Engineer: The target is a protein annotated as polyketide cyclase / dehydrase and lipid transport, possibly one domain of it: MKKISISFELPTVSMPHKIWPYFTDFSLRKLWETDLEEFTITGEMKSGVNGLFKLENMPAMKVVLSTVLINRELTERFDIPDIGALFFSHQIIEYSDNKYAIKAVIELEPTVELSNKVCYDFLKNISNDIIDKAFLLKELVEK

The starting nanobody, numbered sequentially along its chain, is: QVQLQESGGGLVQAGGSLRLSCAASGNTLSTYFMGWYRQAPGKEREFVAAILWLGATLYADSVKGRFTISRDNAKNTVYLQMNSLKPEDTAVYYCASLDEGYWGQGTQVTVSS

Analyst: Every structure and outcome here is a model's prediction, untested by experiment.

Engineer: In what direction, if any, would phenylalanine 33 to aspartate, in the binder's CDR1, move binding?

Analyst: Sharply downward, by prediction. Phe33 rests against the target's Met61, and the mutant has no reliable pose. Trading a ring for a charge may disturb that contact, but the cause is uncertain.

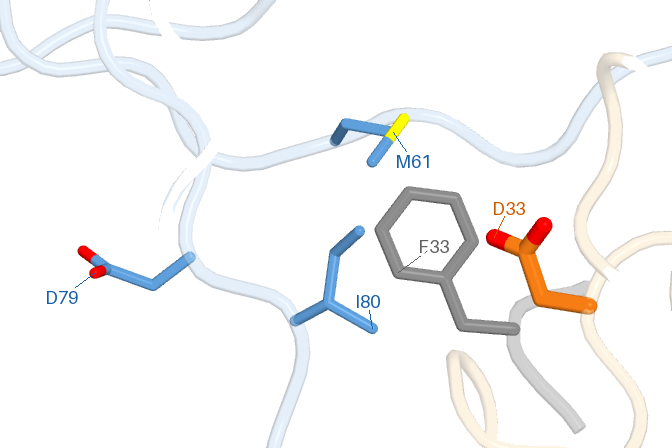
Phenylalanine 33 to aspartate near Met61, Asp79 and Ile80, with the old side chain gray, the new one orange and target residues blue. Each close-up shows one of several predicted models, with close polar atoms joined by dashes; the discussion ignores those that don't recur across predictions.

Engineer: True or false: threonine 57 to isoleucine with leucine 58 to phenylalanine, both in CDR2, would cost binding.

Analyst: True, with a large predicted loss. Thr57 only grazes the target, while Leu58 sits against its Leu114 and Phe122. The mutant cannot be placed confidently, and neither mutation can be singled out.

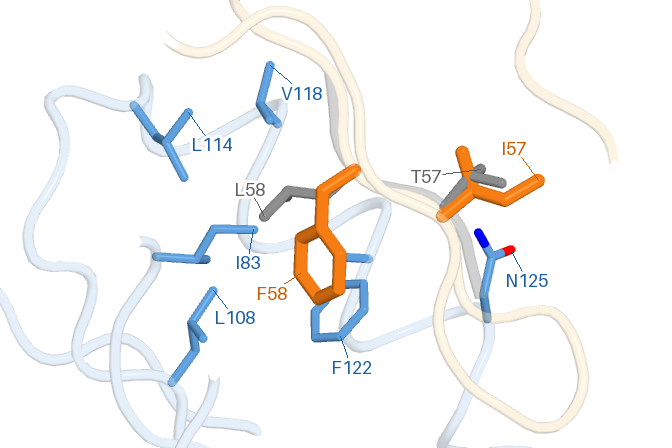
Threonine 57 to isoleucine and leucine 58 to phenylalanine, overlaid on the earlier pose near target Leu114, Phe122 and Asn125.

Engineer: Would tyrosine 59 to leucine, in CDR2, be a step backward?

Analyst: Yes, predicted binding worsens. Tyr59 merely brushes the target's Leu114 and Val118, yet the mutant's pose is uncertain. Such light contacts don't explain the loss.

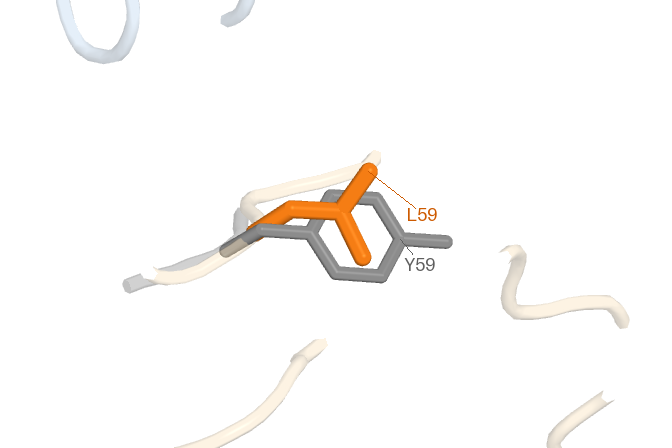
Tyrosine 59 to leucine, with no target residue close enough to draw.

Engineer: Is threonine 57 to serine likely to make the binder stickier?

Analyst: No, likely unchanged. Threonine skims the target's Phe122 and Asn125, and serine still skims Phe122, so the missing methyl seems to matter little. The starting design remains the current lead.

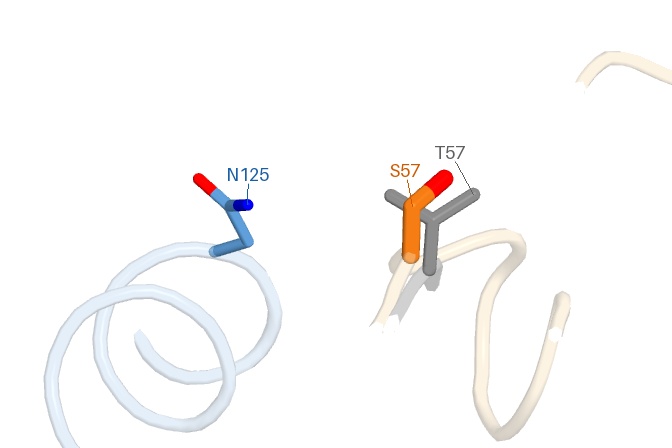
Threonine 57 to serine beside target Asn125.

Engineer: Which way would tyrosine 32 to proline in CDR1, with leucine 52 to tyrosine in CDR2, move binding?

Analyst: Downward, the model says. Tyr32 lies against the target's Pro59, and Leu52 against its Ile80 and Phe122. No dependable pose emerges. Proline could distort the loop, or tyrosine could crowd a hydrophobic spot.

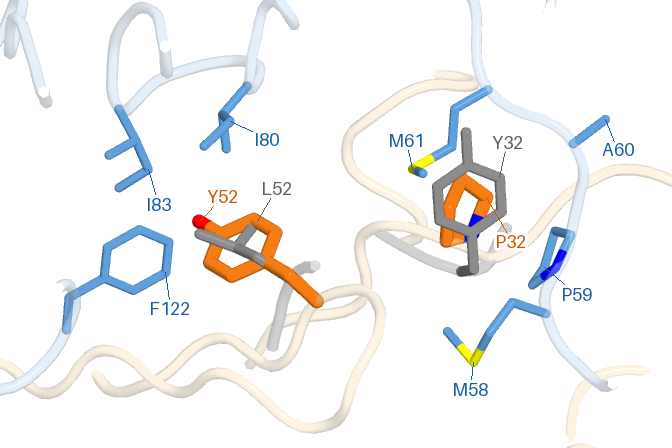
Tyrosine 32 to proline and leucine 52 to tyrosine near target Pro59, Ile80 and Phe122.

Engineer: True or false: alanine 56 to leucine, in CDR2, would cost binding.

Analyst: True, binding is predicted to fall. Ala56 nestles against the target's helical Phe122, and the mutant has no convincing placement. There may be room for little more than a methyl.

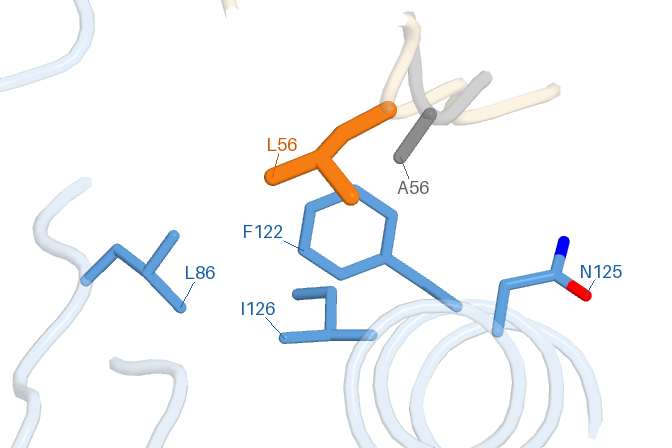
Alanine 56 to leucine near target Phe122, Asn125 and Ile126.

Engineer: Would leucine 52 to isoleucine be a step backward?

Analyst: No, a predicted step forward, and it becomes the current lead. Residue 52 keeps the target's Phe122 and exchanges Ile80 for Ile126. The binder's Ser30 reaches target Met58, and its Tyr32 hydrogen-bonds to the backbone of target Leu55, though its Trp53 and Leu54 lose some contacts. Branching nearer the backbone may seat the loop better.

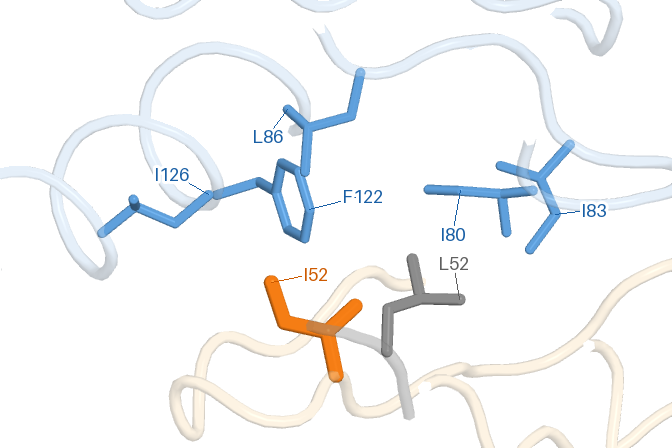
Leucine 52 to isoleucine among target Ile80, Phe122 and Ile126.

Engineer: Is leucine 58 to glutamate with tyrosine 59 to valine likely to make it stickier?

Analyst: No, likely far less sticky, with no trustworthy pose. Leu58 covers the target's Leu114, Val118 and Phe122, an oily surface unlikely to welcome a charge. Replacing Tyr59 has already hurt once, so either mutation could contribute.

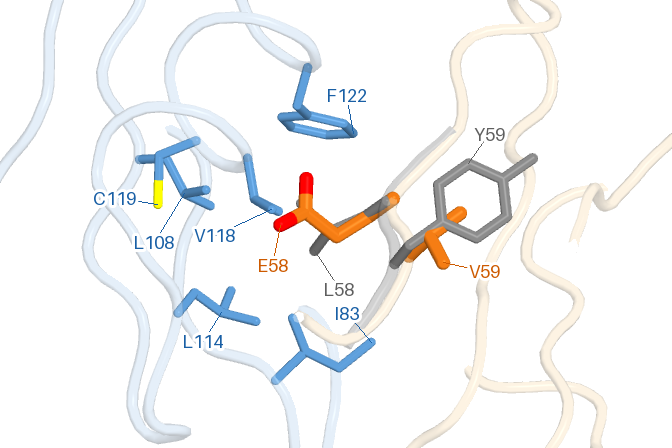
Leucine 58 to glutamate and tyrosine 59 to valine, overlaid on the earlier pose near target Leu114, Val118 and Phe122.

Engineer: In what direction would alanine 56 to tryptophan move binding?

Analyst: Steeply downward in the prediction. In the current lead, alanine touches the target's Phe122, Asn125 and Ile126, whereas tryptophan keeps only Ile126. The new contacts of the binder's Ser30 and Tyr32 also vanish. As with leucine, bulk seems to prevent a close approach to the helix.

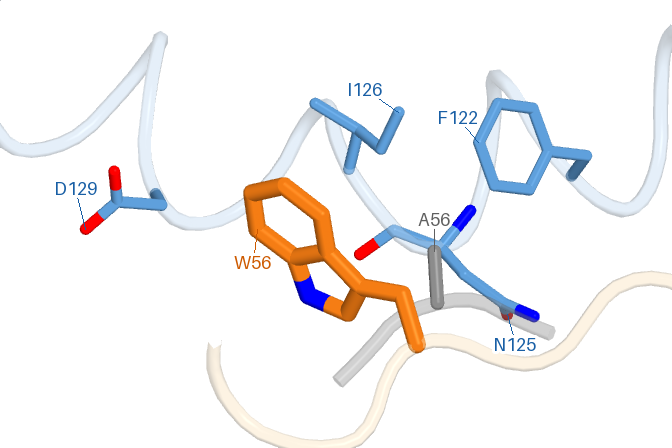
Alanine 56 to tryptophan near target Phe122, Asn125 and Ile126.

Engineer: True or false: phenylalanine 33 to asparagine would cost binding.

Analyst: False; it gains predicted binding and becomes the current lead. Asparagine keeps the target's Ile80 and releases Met61. The binder's Ala50, Ile52 and Trp53 pick up target Ile83, Ile80 and Phe78 respectively, although the contacts of its Ser30 with Met58 and Tyr32 with Leu55 go. A smaller residue may let CDR2 settle against the target's strands.

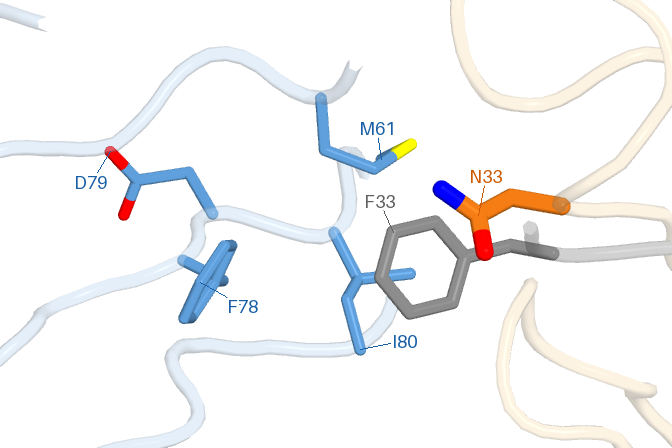
Phenylalanine 33 to asparagine near target Met61, Phe78 and Ile80.

Engineer: Would serine 30 to valine in CDR1, with leucine 54 to phenylalanine in CDR2, be a step backward?

Analyst: No, the model shows a step forward, and both are carried into the current lead. Residue 30 has no stable contact either way. Phe54 retains leucine's contacts with the target's Phe88 and Ile126 and adds Met58 and Leu86, though the binder's Lys64 loses its salt bridge to target Asp121. Fuller hydrophobic packing is a plausible reason, but neither mutation is isolated.

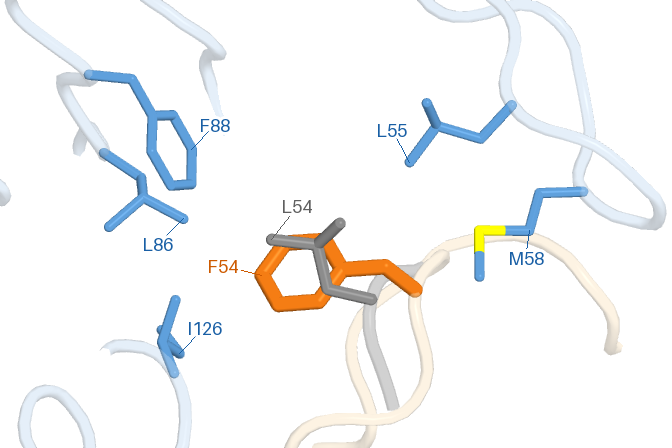
Leucine 54 to phenylalanine among target Met58, Leu86, Phe88 and Ile126.

Engineer: Is phenylalanine 54 to tyrosine, with leucine 98 to isoleucine in CDR3, likely to make it stickier?

Analyst: No, likely much less sticky. Tyr54 leaves that hydrophobic cluster, hydrogen-bonding to the target's Asp35 and touching Leu55 and Asp129. Residue 98 shifts from target Ile83 to Pro81, and the binder's framework Tyr37 loses its hydrogen bond to target Asp82. The hydroxyl may draw the ring out of place, but either mutation could be responsible.

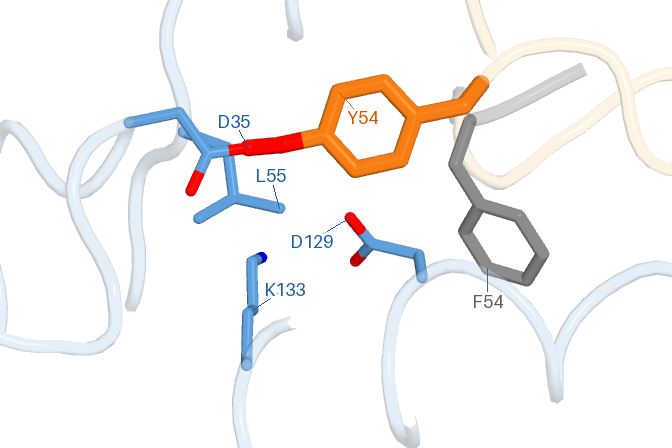
Phenylalanine 54 to tyrosine near target Asp35, Leu55 and Asp129, with the old binder overlaid on the new pose.

Engineer: Which way would tyrosine 32 to arginine, with aspartate 99 to glycine in CDR3, move binding?

Analyst: Far downward, as modelled. Tyr32 leans on the target's Pro59 and Met61, while arginine finds no lasting partner. Asp99 hardly meets the target, and Gly99 gains a backbone hydrogen bond to its Asp82, but the binder's Tyr37 loses its own. Lost ring packing or a looser CDR3 could explain the drop.

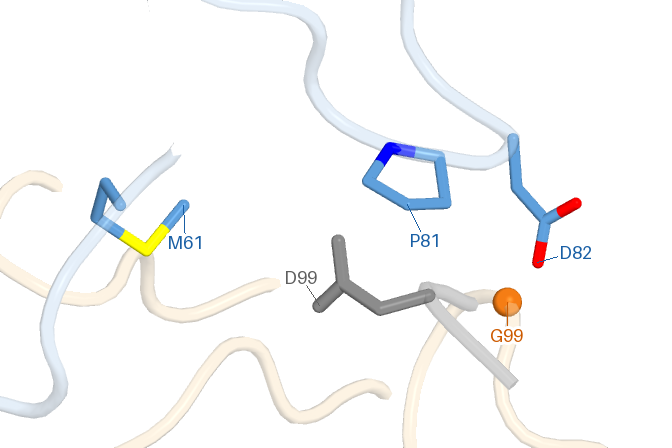
Aspartate 99 to glycine near target Met61, Pro81 and Asp82.

Engineer: True or false: leucine 98 to phenylalanine would cost binding.

Analyst: True, the expected loss is large. Both side chains touch the target's Ile83, but the bond between binder Tyr37 and target Asp82 disappears again. The wider ring may push that pair apart.

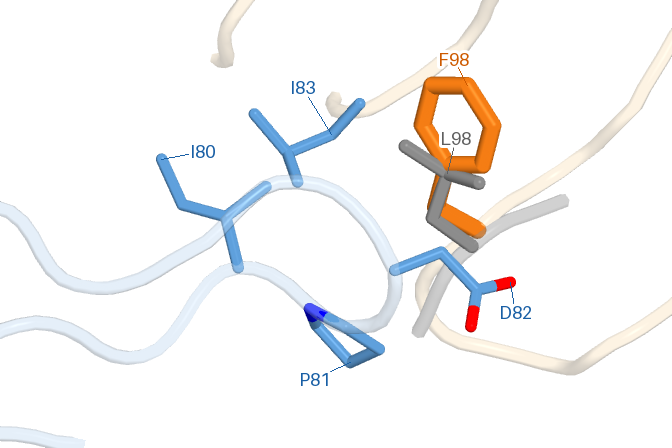
Leucine 98 to phenylalanine beside target Asp82 and Ile83.

Engineer: Would leucine 58 to phenylalanine alone be a step backward?

Analyst: Yes, predicted binding worsens greatly. The ring keeps the target's Leu114 and Phe122 and adds Ile83 and Leu108. The binder's Lys64 regains its salt bridge, while its Asp61 slips off target Val118. These contacts don't readily explain so large a loss; perhaps the ring crowds the site.

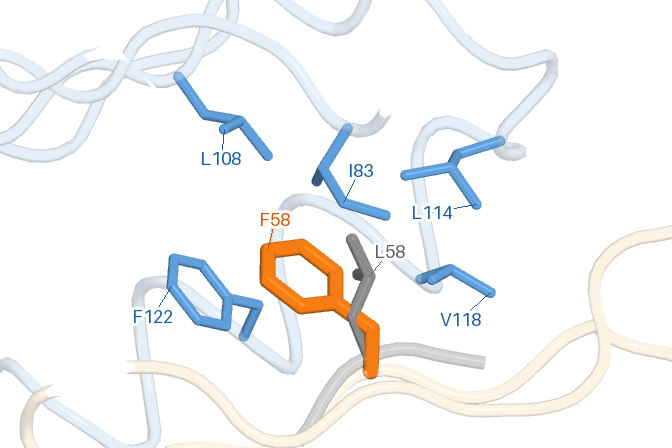
Leucine 58 to phenylalanine among target Ile83, Leu108, Leu114 and Phe122.

Engineer: Is leucine 98 to aspartate likely to make it stickier?

Analyst: No, likely far less sticky, and the model settles on no firm pose. A carboxylate is presumably a poor replacement for leucine against the target's hydrophobic Ile83, especially with acidic Asp82 next door.

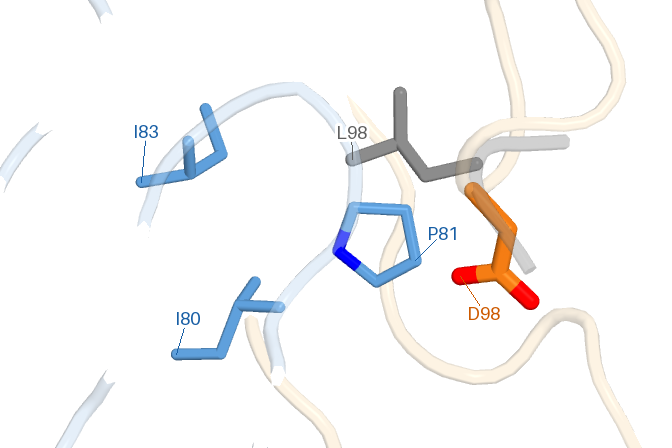
Leucine 98 to aspartate near target Ile80, Pro81 and Ile83.

Engineer: In what direction, if any, would asparagine 33 to aspartate move binding?

Analyst: None; predicted binding stays about level, and the current lead keeps asparagine. Both residues touch the target's Ile80. Aspartate fares badly here in the starting design, so charge alone cannot explain that result; the surrounding mutations probably matter.

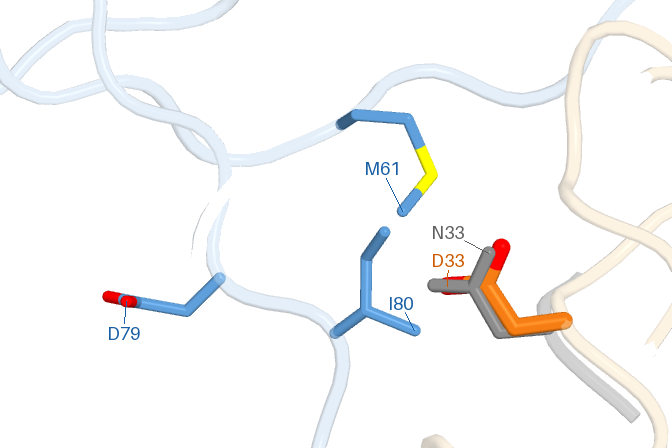
Asparagine 33 to aspartate near target Met61, Asp79 and Ile80.

Engineer: Which design comes out best overall?

Analyst: The one combining serine 30 to valine, phenylalanine 33 to asparagine, leucine 52 to isoleucine and leucine 54 to phenylalanine. It is predicted to bind far better than the start, with a confidently modelled interface.

Its sequence is: QVQLQESGGGLVQAGGSLRLSCAASGNTLVTYNMGWYRQAPGKEREFVAAIIWFGATLYADSVKGRFTISRDNAKNTVYLQMNSLKPEDTAVYYCASLDEGYWGQGTQVTVSS

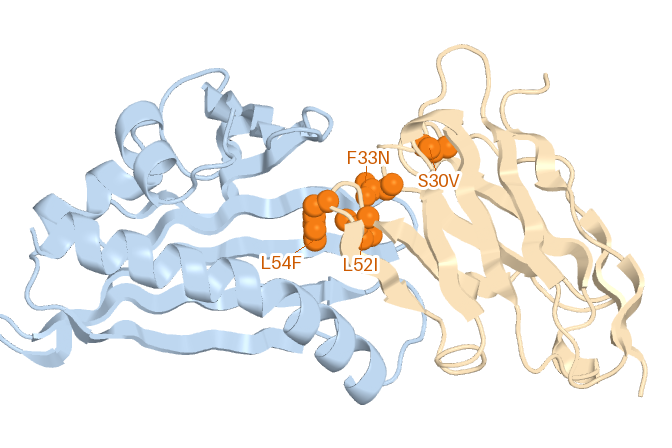
The final complex, with the target pale blue, the binder pale orange and side chains that differ from the start as orange spheres.

Engineer: So what does this target want from a binder?

Analyst: The predictions favor closely fitted hydrophobic side chains, chiefly in CDR2. That means Ile52 against the target's Ile80 and Phe122, Trp53 against Met61 and Phe78, and Phe54 among Met58, Leu86, Phe88 and Ile126. Small Ala56 and aliphatic Leu58 suit the surface around target Phe122.

Elsewhere on the binder, they favor Tyr32 on target Pro59 and Met61, a compact polar residue at 33 in this background, Leu98 on target Ile83, and keeping Tyr59. In the framework, Phe47 covers target Ile83, Val112 and Leu114, while Tyr37 and Asp61 hydrogen-bond to target Asp82 and Ser115 respectively.

They disfavor bulk at binder positions 56, 58 and 98, a negative charge at 98 and possibly 58, and mutations that break the bond from Tyr37, however many contacts they add elsewhere.